Designing a minibinder against ribosomal protein bS6

Target, small ribosomal subunit protein bS6 from Alphaproteobacteria: MPNYEHVFICRQDLTSAQAETIAEEFKGTLIDNGGKVFGTEYWGLRSIAYRMNKNRKGHYFMFKSESNSKAVAEMERLMNIHEDIMRFLTIKVKEHADGDSIMMNNKSKDDEERV

Starting minibinder, 77 residues: GIAKEWFDIAINFISMSEEEIKELKKFANELYSNLSKEERIKKIKKDKKEAIKEAKLASRAIQVGLELLMNYFLSLQ

Structure prediction before any mutation:
């Protein structure tokens, strides 16, 4: 089965706990349809699109999977109709990196210059 | 740093609406204002190189989004 990264963004007015519950539900959908989930990252409440409008934010999640196209399509179908999901993205990857991404380390430094 | 600010835009770029693309185009023009066309292209390529270097430590999704975003900025020049 191909490997994927999935990113999705929940409405900003949810708590992080509420957004985490939604993330668990979508991981469950993928697993119930024959997928496997290897890791989940919460990237925090971040700007959605533009630095010029910093008031628009969302809860960003990323999870790594090995899945078939039918399972991904079903998860994305449910994401598309879910009132709390603002955006989602699935990228096919050759392999998953080990360990946490830099996004887990730099949540509080989003507006600082790179050292 | 500046690369981290681009990550949020990059993730969202792939699914932006026509209205959001209009806002992004305005933002891009303002970001690189006061530079000649040649200087804008040079700076966009530099920003792309630096941002991709950091994106490799973040995720493949961010890397893909940044590639598309920065190429879009080059296409505007």
């Amino acid at each position: 089965m191909p490997n994927y990264e999935h990113v999705f963004i929940c409405r900003q007015d949810l708590t992080s706990a509420q957004a985490e519950t939604i993330a668990e539900e979508f991981k469950g959908t993928l697993i119930d349809n024959g997928g496997k989930v290897f890791g989940t990252e919460y990237w925090g409440l971040r700007s959605i699109a533009y630095r010029m409008n910093k008031n628009r934010k969302g809860h960003y999640f990323m999870f790594k999977s090995e899945s078939n196209s039918k399972a991904v399509a079903e998860m994305e179908r449910l994401m598309n109709i879910h009132e709390d999901i603002m955006r989602f993205l699935t990228i096919k990857v050759k392999e998953h990196a080990d360990g946490d991404s830099i996004m887990m380390n730099n949540k509080s430094k989003d507006d600082e210059e790179r050292v | 740093g500046i690369a981290k600010e681009w990550f949020d835009i990059a993730i969202n770029f792939i699914s932006m609406s026509e209205e959001e693309i209009k806002e992004l185009k305005k933002f891009a023009n303002e970001l690189y204002s006061n530079l000649s066309k040649e200087e804008r292209i040079k700076k966009i390529k530099k920003d792309k190189k630096e941002a991709i270097k950091e994106a490799k430590l973040a995720s493949r999704a961010i890397q893909v989004g940044l590639e598309l975003l920065m190429n879009y900025f080059l296409s505007l020049q």

The site centres on the target's sheet, which presents Val7, Trp43, Tyr60, Met62, Leu89 and Ile91 alongside the charged Glu5, Arg46 and Arg87. One target loop adds Tyr50, Arg51 and Met52, and a helical stretch adds Ile102 and Met103. The binder meets this surface with helices 1, 2 and 4 and the loop leading into helix 4. Every structure and binding outcome here comes from computation, not experiment.

Each variant makes two swaps in the baseline, the best binder so far. They are carried forward only if predicted affinity increases.

1. What happens when the starting design takes I14Y in helix 1 and L31M in helix 2? Prediction: predicted affinity increases, and this variant becomes the baseline. Binder Ile14 rests against target Leu89, while the larger tyrosine also reaches target Ile91. Binder Ile11 gains contact with target Leu89 too. Position 31 makes no lasting contact before or after, so better coverage of the hydrophobic strand is the likelier explanation, though the swaps are not tested separately.

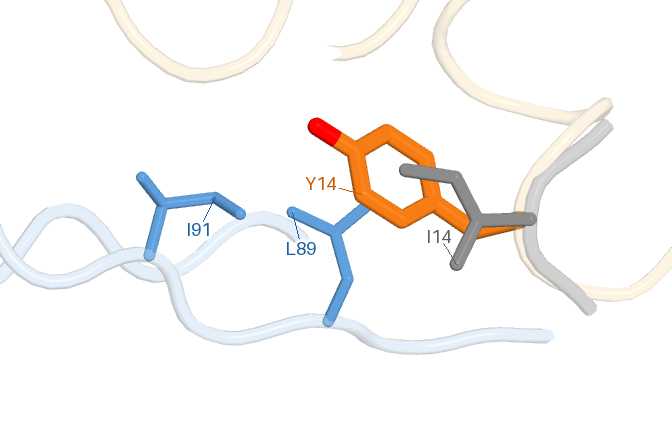
I14Y beside target Leu89 and Ile91, with the old side chain in gray, the new one in orange and target residues in blue. Each close-up shows one of several predicted models, with close polar atoms joined by dashes; the description keeps to bonds found in a majority of the models.

2. How does the baseline respond to D8S in helix 1 and E20Q in helix 2? Prediction: predicted affinity is far lower. Binder Asp8 forms a salt bridge with target Arg46, and binder Glu20 with target Arg87. Both replacements are polar but uncharged, and the variant cannot be placed reliably on the target. Pairing with these arginines probably matters, although either loss could dominate.

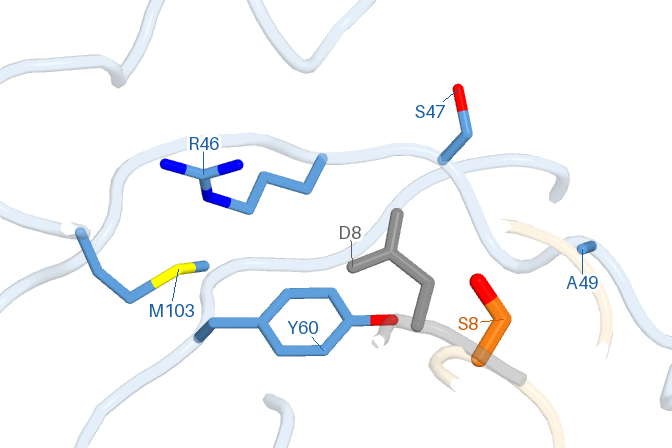
D8S with target Arg46, Ser47, Ala49, Tyr60 and Met103.

3. What about I11W in helix 1 with L24T in helix 2? Prediction: predicted affinity decreases sharply. Binder Ile11 nestles among target Val7, Trp43, Tyr60 and Leu89, whereas binder Leu24 only grazes target Tyr50. The variant has no dependable modelled position. Tryptophan may be too bulky for the hydrophobic patch, and threonine may support helix 2 less well than leucine.

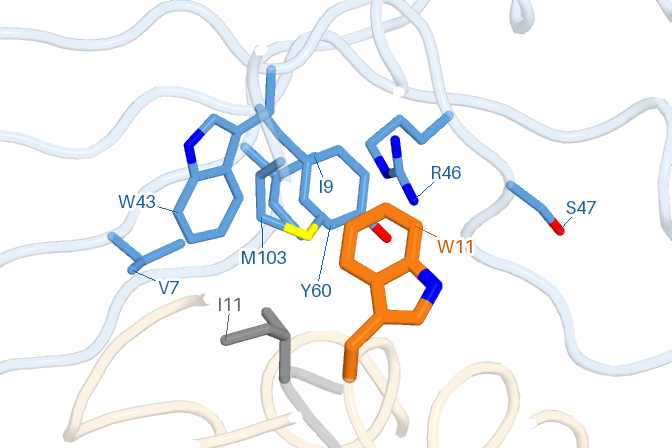
I11W, overlaid on the baseline's pose, among target residues including Val7, Trp43 and Tyr60.

4. What follows from M16I, in the loop after helix 1, together with L24R? Prediction: predicted affinity is much lower. Binder Met16 and Leu24 only brush target Arg87 and Tyr50, respectively, yet the variant's placement becomes uncertain. Such light contacts explain little. Perhaps these side chains help shape the binder, or a new positive charge is unwelcome near the target's arginines.

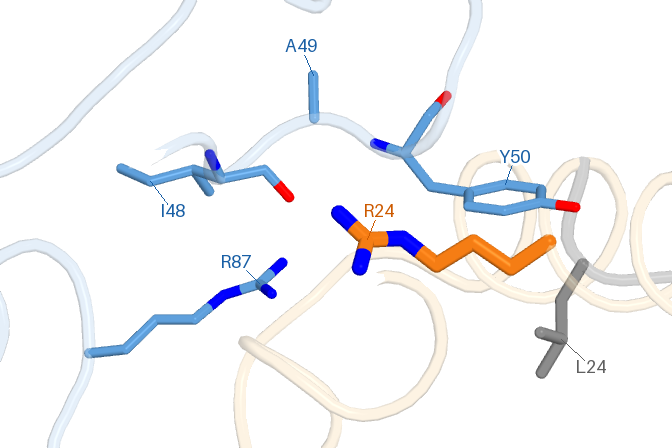
L24R, superimposed on the baseline's pose, with target Ile48, Ala49, Tyr50 and Arg87.

5. What if Y14I restores the original isoleucine while N71Q changes helix 4? Prediction: predicted affinity decreases. Binder position 14 keeps target Leu89 but loses Ile91, and binder Ile11 parts from target Val7 and Leu89. Position 71 has no persistent contact in either form. Since binder Met31 is still present, this strengthens the case that tyrosine drives the gain in variant 1.

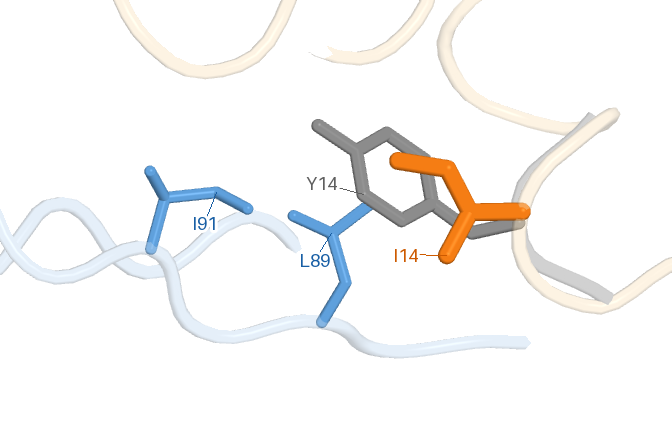
Y14I next to target Leu89 and Ile91.

6. How do two new aspartates, K4D in helix 1 and F27D in helix 2, fare? Prediction: predicted affinity is about the same, so neither is kept. Binder Lys4 has only fleeting contact with target Arg46 and Lys109, whereas Asp4 forms a salt bridge with Arg46 and a hydrogen bond with target Asn106. Binder Asp27 retains the phenylalanine's contact with target Tyr50, hydrogen-bonds to it and pairs with target Arg51. The cost of taking charged groups out of water may offset these new bonds.

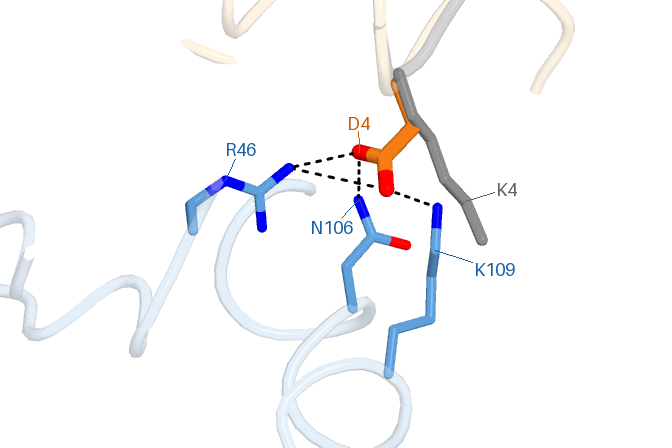
K4D with target Arg46, Asn106 and Lys109.

7. What comes of E30Y in helix 2 and A58M in the loop before helix 4? Prediction: predicted affinity is essentially unchanged, and the baseline stays. Binder position 30 trades a salt bridge with target Arg51 for a glancing contact. Binder Met58 does what alanine does, bonding through its backbone to target Ser101 and lying against Ile102 and Met103. Helix 1 contacts also shift: binder Asp8 leaves target Arg46 for Ile48, while binder Phe7 meets Arg46. Gains and losses may roughly cancel.

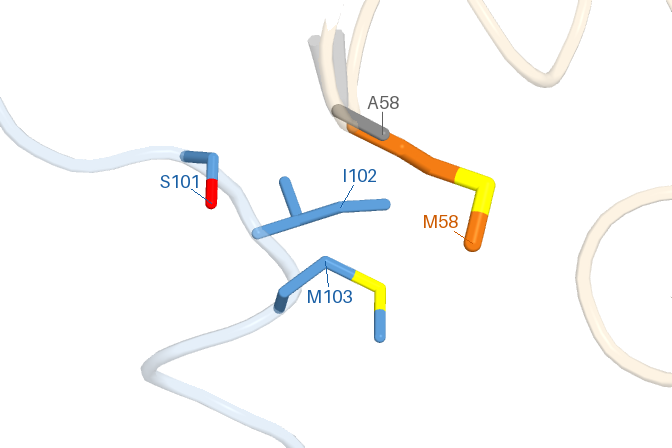
A58M alongside target Ser101, Ile102 and Met103.

8. What is the effect of E23D in helix 2 and I62L in helix 4? Prediction: there is a large decrease in predicted affinity. Binder Glu23 lies against target Tyr50 and Met52, which the shorter aspartate hardly reaches. Binder Ile62 sits on target Trp43 and Met103, but leucine only skims Ile102 and Met103. The backbone hydrogen bond between binder Leu57 and target Ile102 also goes, as do binder Ile11's contacts with target Val7 and Leu89. Chemically similar side chains can apparently differ enough in shape to loosen the wider interface.

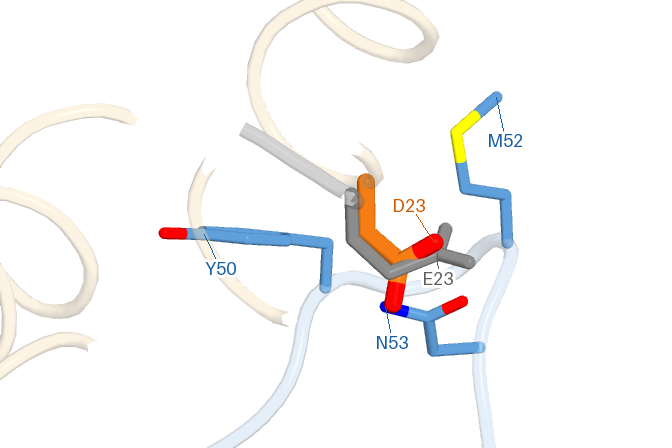
E23D near target Tyr50, Met52 and Asn53.

9. Where do I11E and L24Y take the design? Prediction: predicted affinity is far lower. No trustworthy arrangement of the complex emerges. Glutamate puts a charge where binder Ile11 meets target Val7, Trp43, Tyr60 and Leu89, and burying it there is probably costly. Tyrosine in place of binder Leu24, at the fringe of target Tyr50, could contribute as well.

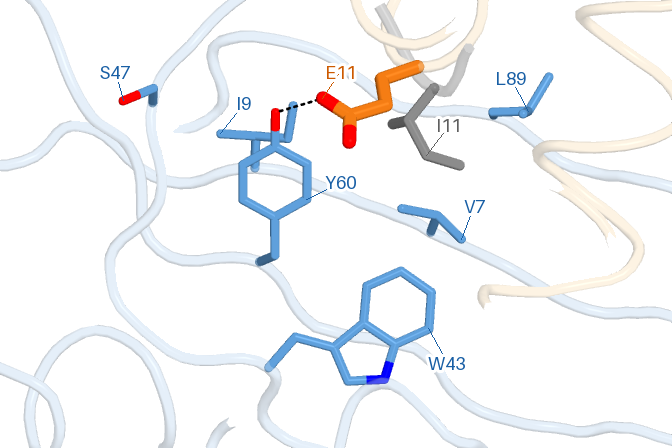
I11E among target residues including Val7, Trp43, Tyr60 and Leu89.

10. How does L24R behave when paired with E30D, also in helix 2? Prediction: predicted affinity again decreases steeply. The binder's position is unresolved, so it is unclear whether Asp30 could keep Glu30's salt bridge to target Arg51. Variant 7 gives up that bridge at no net cost, which points toward position 24. Binder Leu24 may have a structural role that its slight target contact does not reveal.

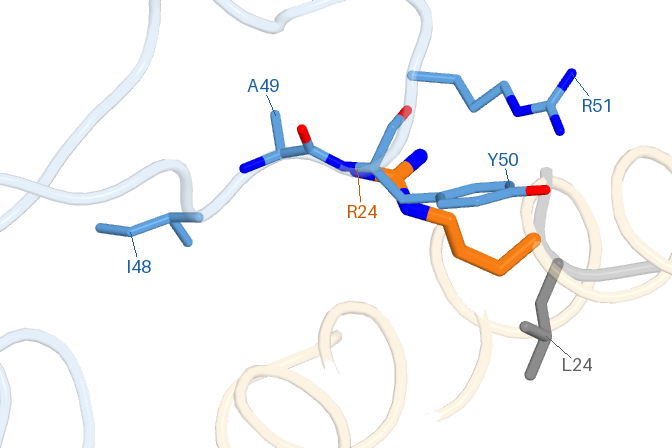
L24R, laid onto the baseline's pose, with target Ile48, Ala49, Tyr50 and Arg51.

11. What do R60K and A61Y do at the start of helix 4? Prediction: predicted affinity is much lower. Binder Arg60 and Ala61 both hydrogen-bond through their backbones to target Glu5, and Arg60 leans on target Val93. The variant finds no reliable placement. Backbone bonds need a close approach, which a tyrosine ring replacing a methyl group might obstruct, though the lysine's share is unknown.

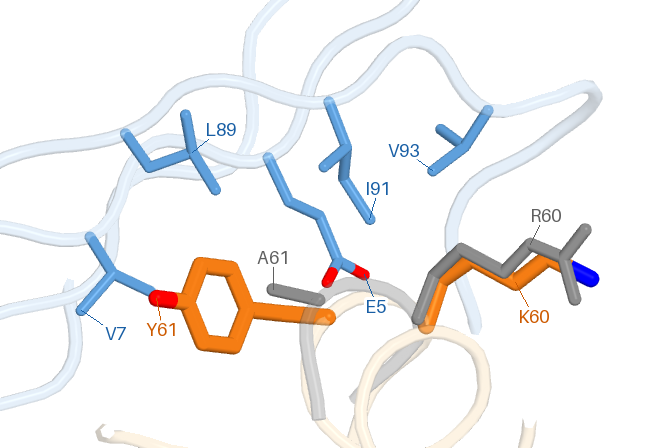
R60K and A61Y with target Glu5, Val7, Leu89, Ile91 and Val93.

12. What happens with Y14L and E23D together? Prediction: predicted affinity is lower. Binder Leu14 scarcely reaches target Leu89 and lacks the tyrosine's contact with Ile91. Binder Asp23 loses target Met52, but this time keeps Tyr50 and forms a salt bridge with Arg51. The new charge pair seems insufficient to repay the lost nonpolar contact.

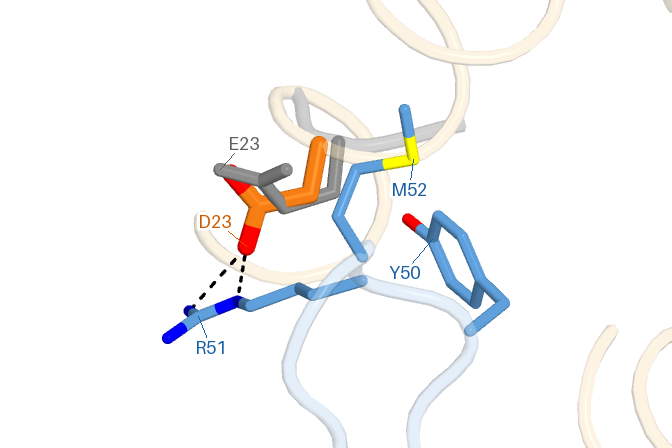
E23D beside target Tyr50, Arg51 and Met52.

13. How about I9K and Y14H, both in helix 1? Prediction: predicted affinity decreases greatly. Binder Ile9 rests on target Tyr50, while lysine finds no steady partner. Binder His14 keeps target Leu89 but not Ile91. Each swap gives up a contact, and histidine, like isoleucine and leucine, covers less of this strand than tyrosine.

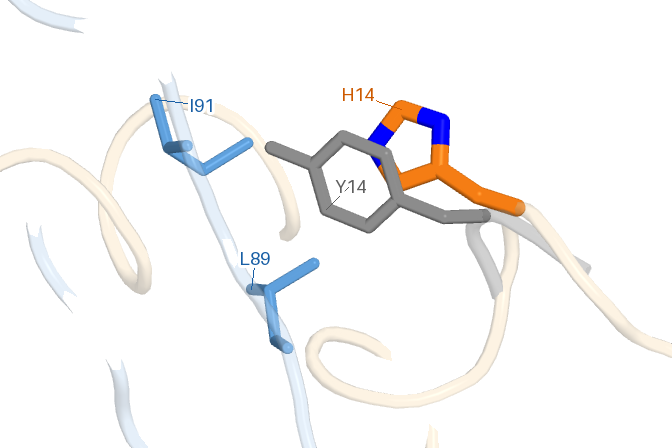
Y14H with target Leu89 and Ile91, the baseline binder overlaid on the variant's pose.

14. What results from S15W in helix 1 and L57F in the loop before helix 4? Prediction: predicted affinity decreases. Binder Ser15 only brushes target Arg87, whereas tryptophan spreads over target Ile9, Arg87, Phe88 and Leu89. However, binder Asn12 loses its packing and backbone hydrogen bond with Arg87. Binder Phe57 keeps the backbone bond to target Ile102 but loses leucine's packing there. The added surface may come at the expense of more valuable contacts.

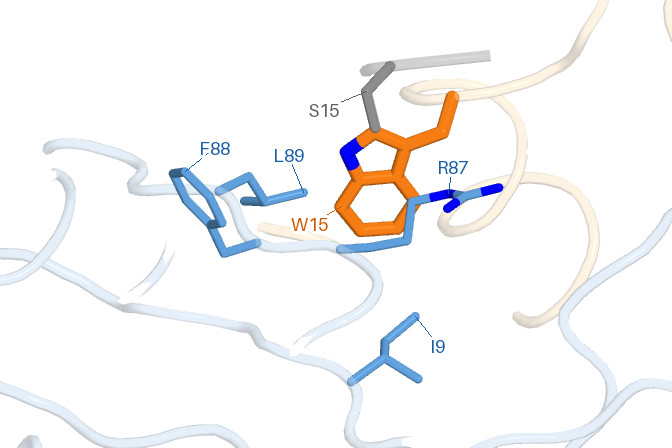
S15W with target Ile9, Arg87, Phe88 and Leu89.

15. What if the swaps are E20N and L57V? Prediction: predicted affinity is far lower. In the baseline, binder Glu20 pairs with target Arg87, and binder Leu57 holds target Ile102 through both backbone and side chain. The modelled variant is too uncertain to read contacts from. As in variant 2, position 20 loses its charge, a plausible cause, although valine could also disturb the loop.

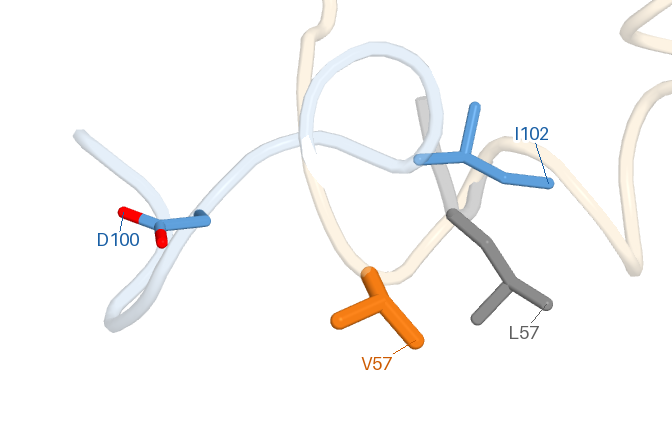
L57V near target Asp100 and Ile102.

16. How do the neighbouring swaps S15D and M16L play out at the end of helix 1? Prediction: predicted affinity decreases sharply. Both binder positions touch target Arg87 only lightly before and after, so their own contacts do not explain the result. Binder Asn12, however, loses its backbone hydrogen bond with Arg87, as in variant 14. That bond may depend on the local shape of the binder.

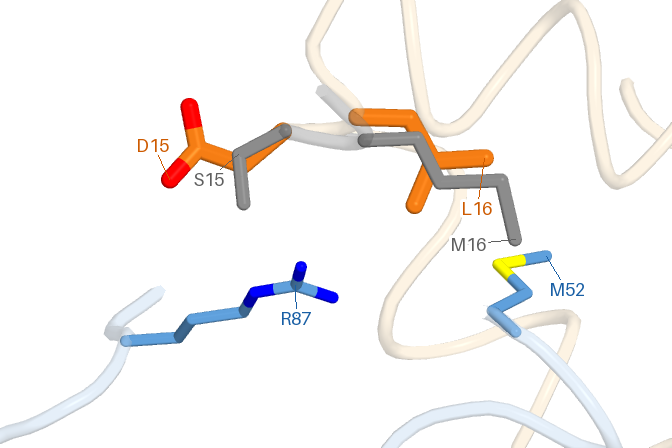
S15D and M16L with target Met52 and Arg87.

17. What comes of K4M in helix 1 and S59P just before helix 4? Prediction: predicted affinity is higher, making this the new baseline. Binder Met4 settles against target Met103, replacing lysine's faint contacts with Arg46 and Lys109. Binder Ser59 meets only target Trp43, while proline also reaches Met62, Ser101 and Met103. In exchange, binder Leu57 and Ala58 stop packing against target Ile102, and Ala58 loses its backbone bond to Ser101. Fuller hydrophobic coverage, perhaps with a stiffer loop, seems to outweigh these losses, but neither swap can be credited alone.

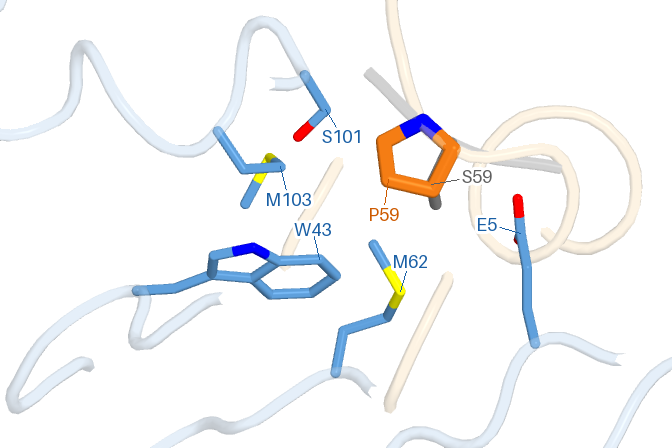
S59P among target Glu5, Trp43, Met62, Ser101 and Met103.

18. How does this baseline respond to E20D and R60A? Prediction: predicted affinity is lower, and both swaps are dropped. Binder Asp20 preserves the salt bridges that Glu20 now makes with target Arg56 and Arg87. Binder Ala60 keeps the backbone bond to target Glu5 but touches Ile91 instead of Val93. Although binder Asn12 gains a bond to the backbone of target Ile48, binder Ile11 loses target Val7 and Leu89, and binder Leu57 loses its backbone bond to target Ile102. The shorter side chains may shift how the binder sits.

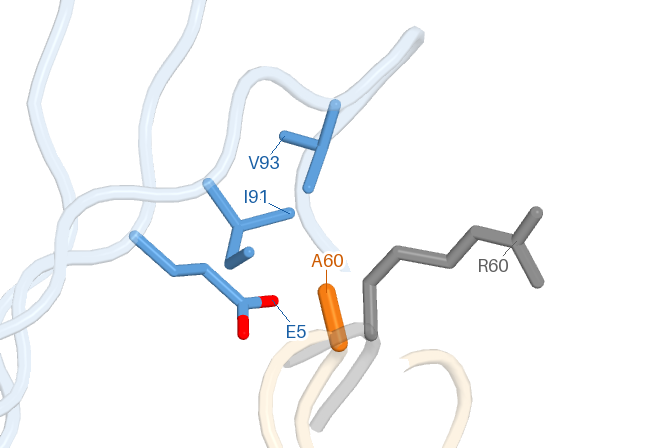
R60A with target Glu5, Ile91 and Val93.

The best design is variant 17, which carries K4M, I14Y, L31M and S59P. Its predicted affinity is far higher than the starting design's, and its interface is modelled with confidence.

Final sequence: GIAMEWFDIAINFYSMSEEEIKELKKFANEMYSNLSKEERIKKIKKDKKEAIKEAKLAPRAIQVGLELLMNYFLSLQ

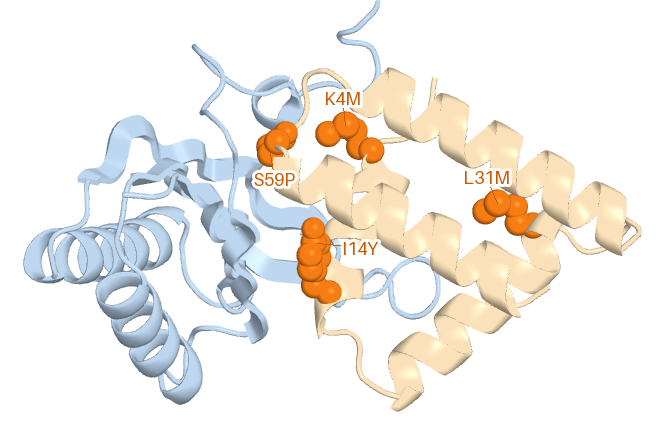
The whole final complex, with the target in pale blue, the binder in pale orange and the side chains changed by K4M, I14Y, L31M and S59P as orange spheres.

For this target, the predictions favor closely fitted nonpolar contact. On the binder, that means a medium-sized hydrophobe, Ile11, among target Val7, Trp43, Tyr60 and Leu89, and a large aromatic, Tyr14, over Leu89. Binder Met4, Phe7, Pro59 and Ile62 gather around target Met103, with the last two also covering Trp43. Binder Ile9, Glu23 and Phe27 lie along the target loop from Tyr50 to Met52.

The predictions also favor keeping the polar anchors: acidic binder Asp8 facing target Arg46, binder Glu20 facing target Arg56 and Arg87, and binder Asn12 hydrogen-bonded to target Tyr60 and Arg87. The binder's backbone should stay within bonding reach of target Ile102 at position 57 and target Glu5 at positions 60 and 61.

Because the swaps come in pairs, the cautions are inferences. The predictions argue against bulk or charge at binder position 11, a neutral residue at 20, a shorter one at 23, a large one at 61, and replacement of Ser15, Met16 or Leu24 despite their light contacts. Extra salt bridges at the rim bring no clear predicted gain, and added hydrophobic contact is favored where it leaves the interactions of binder Ile11 and Asn12 intact.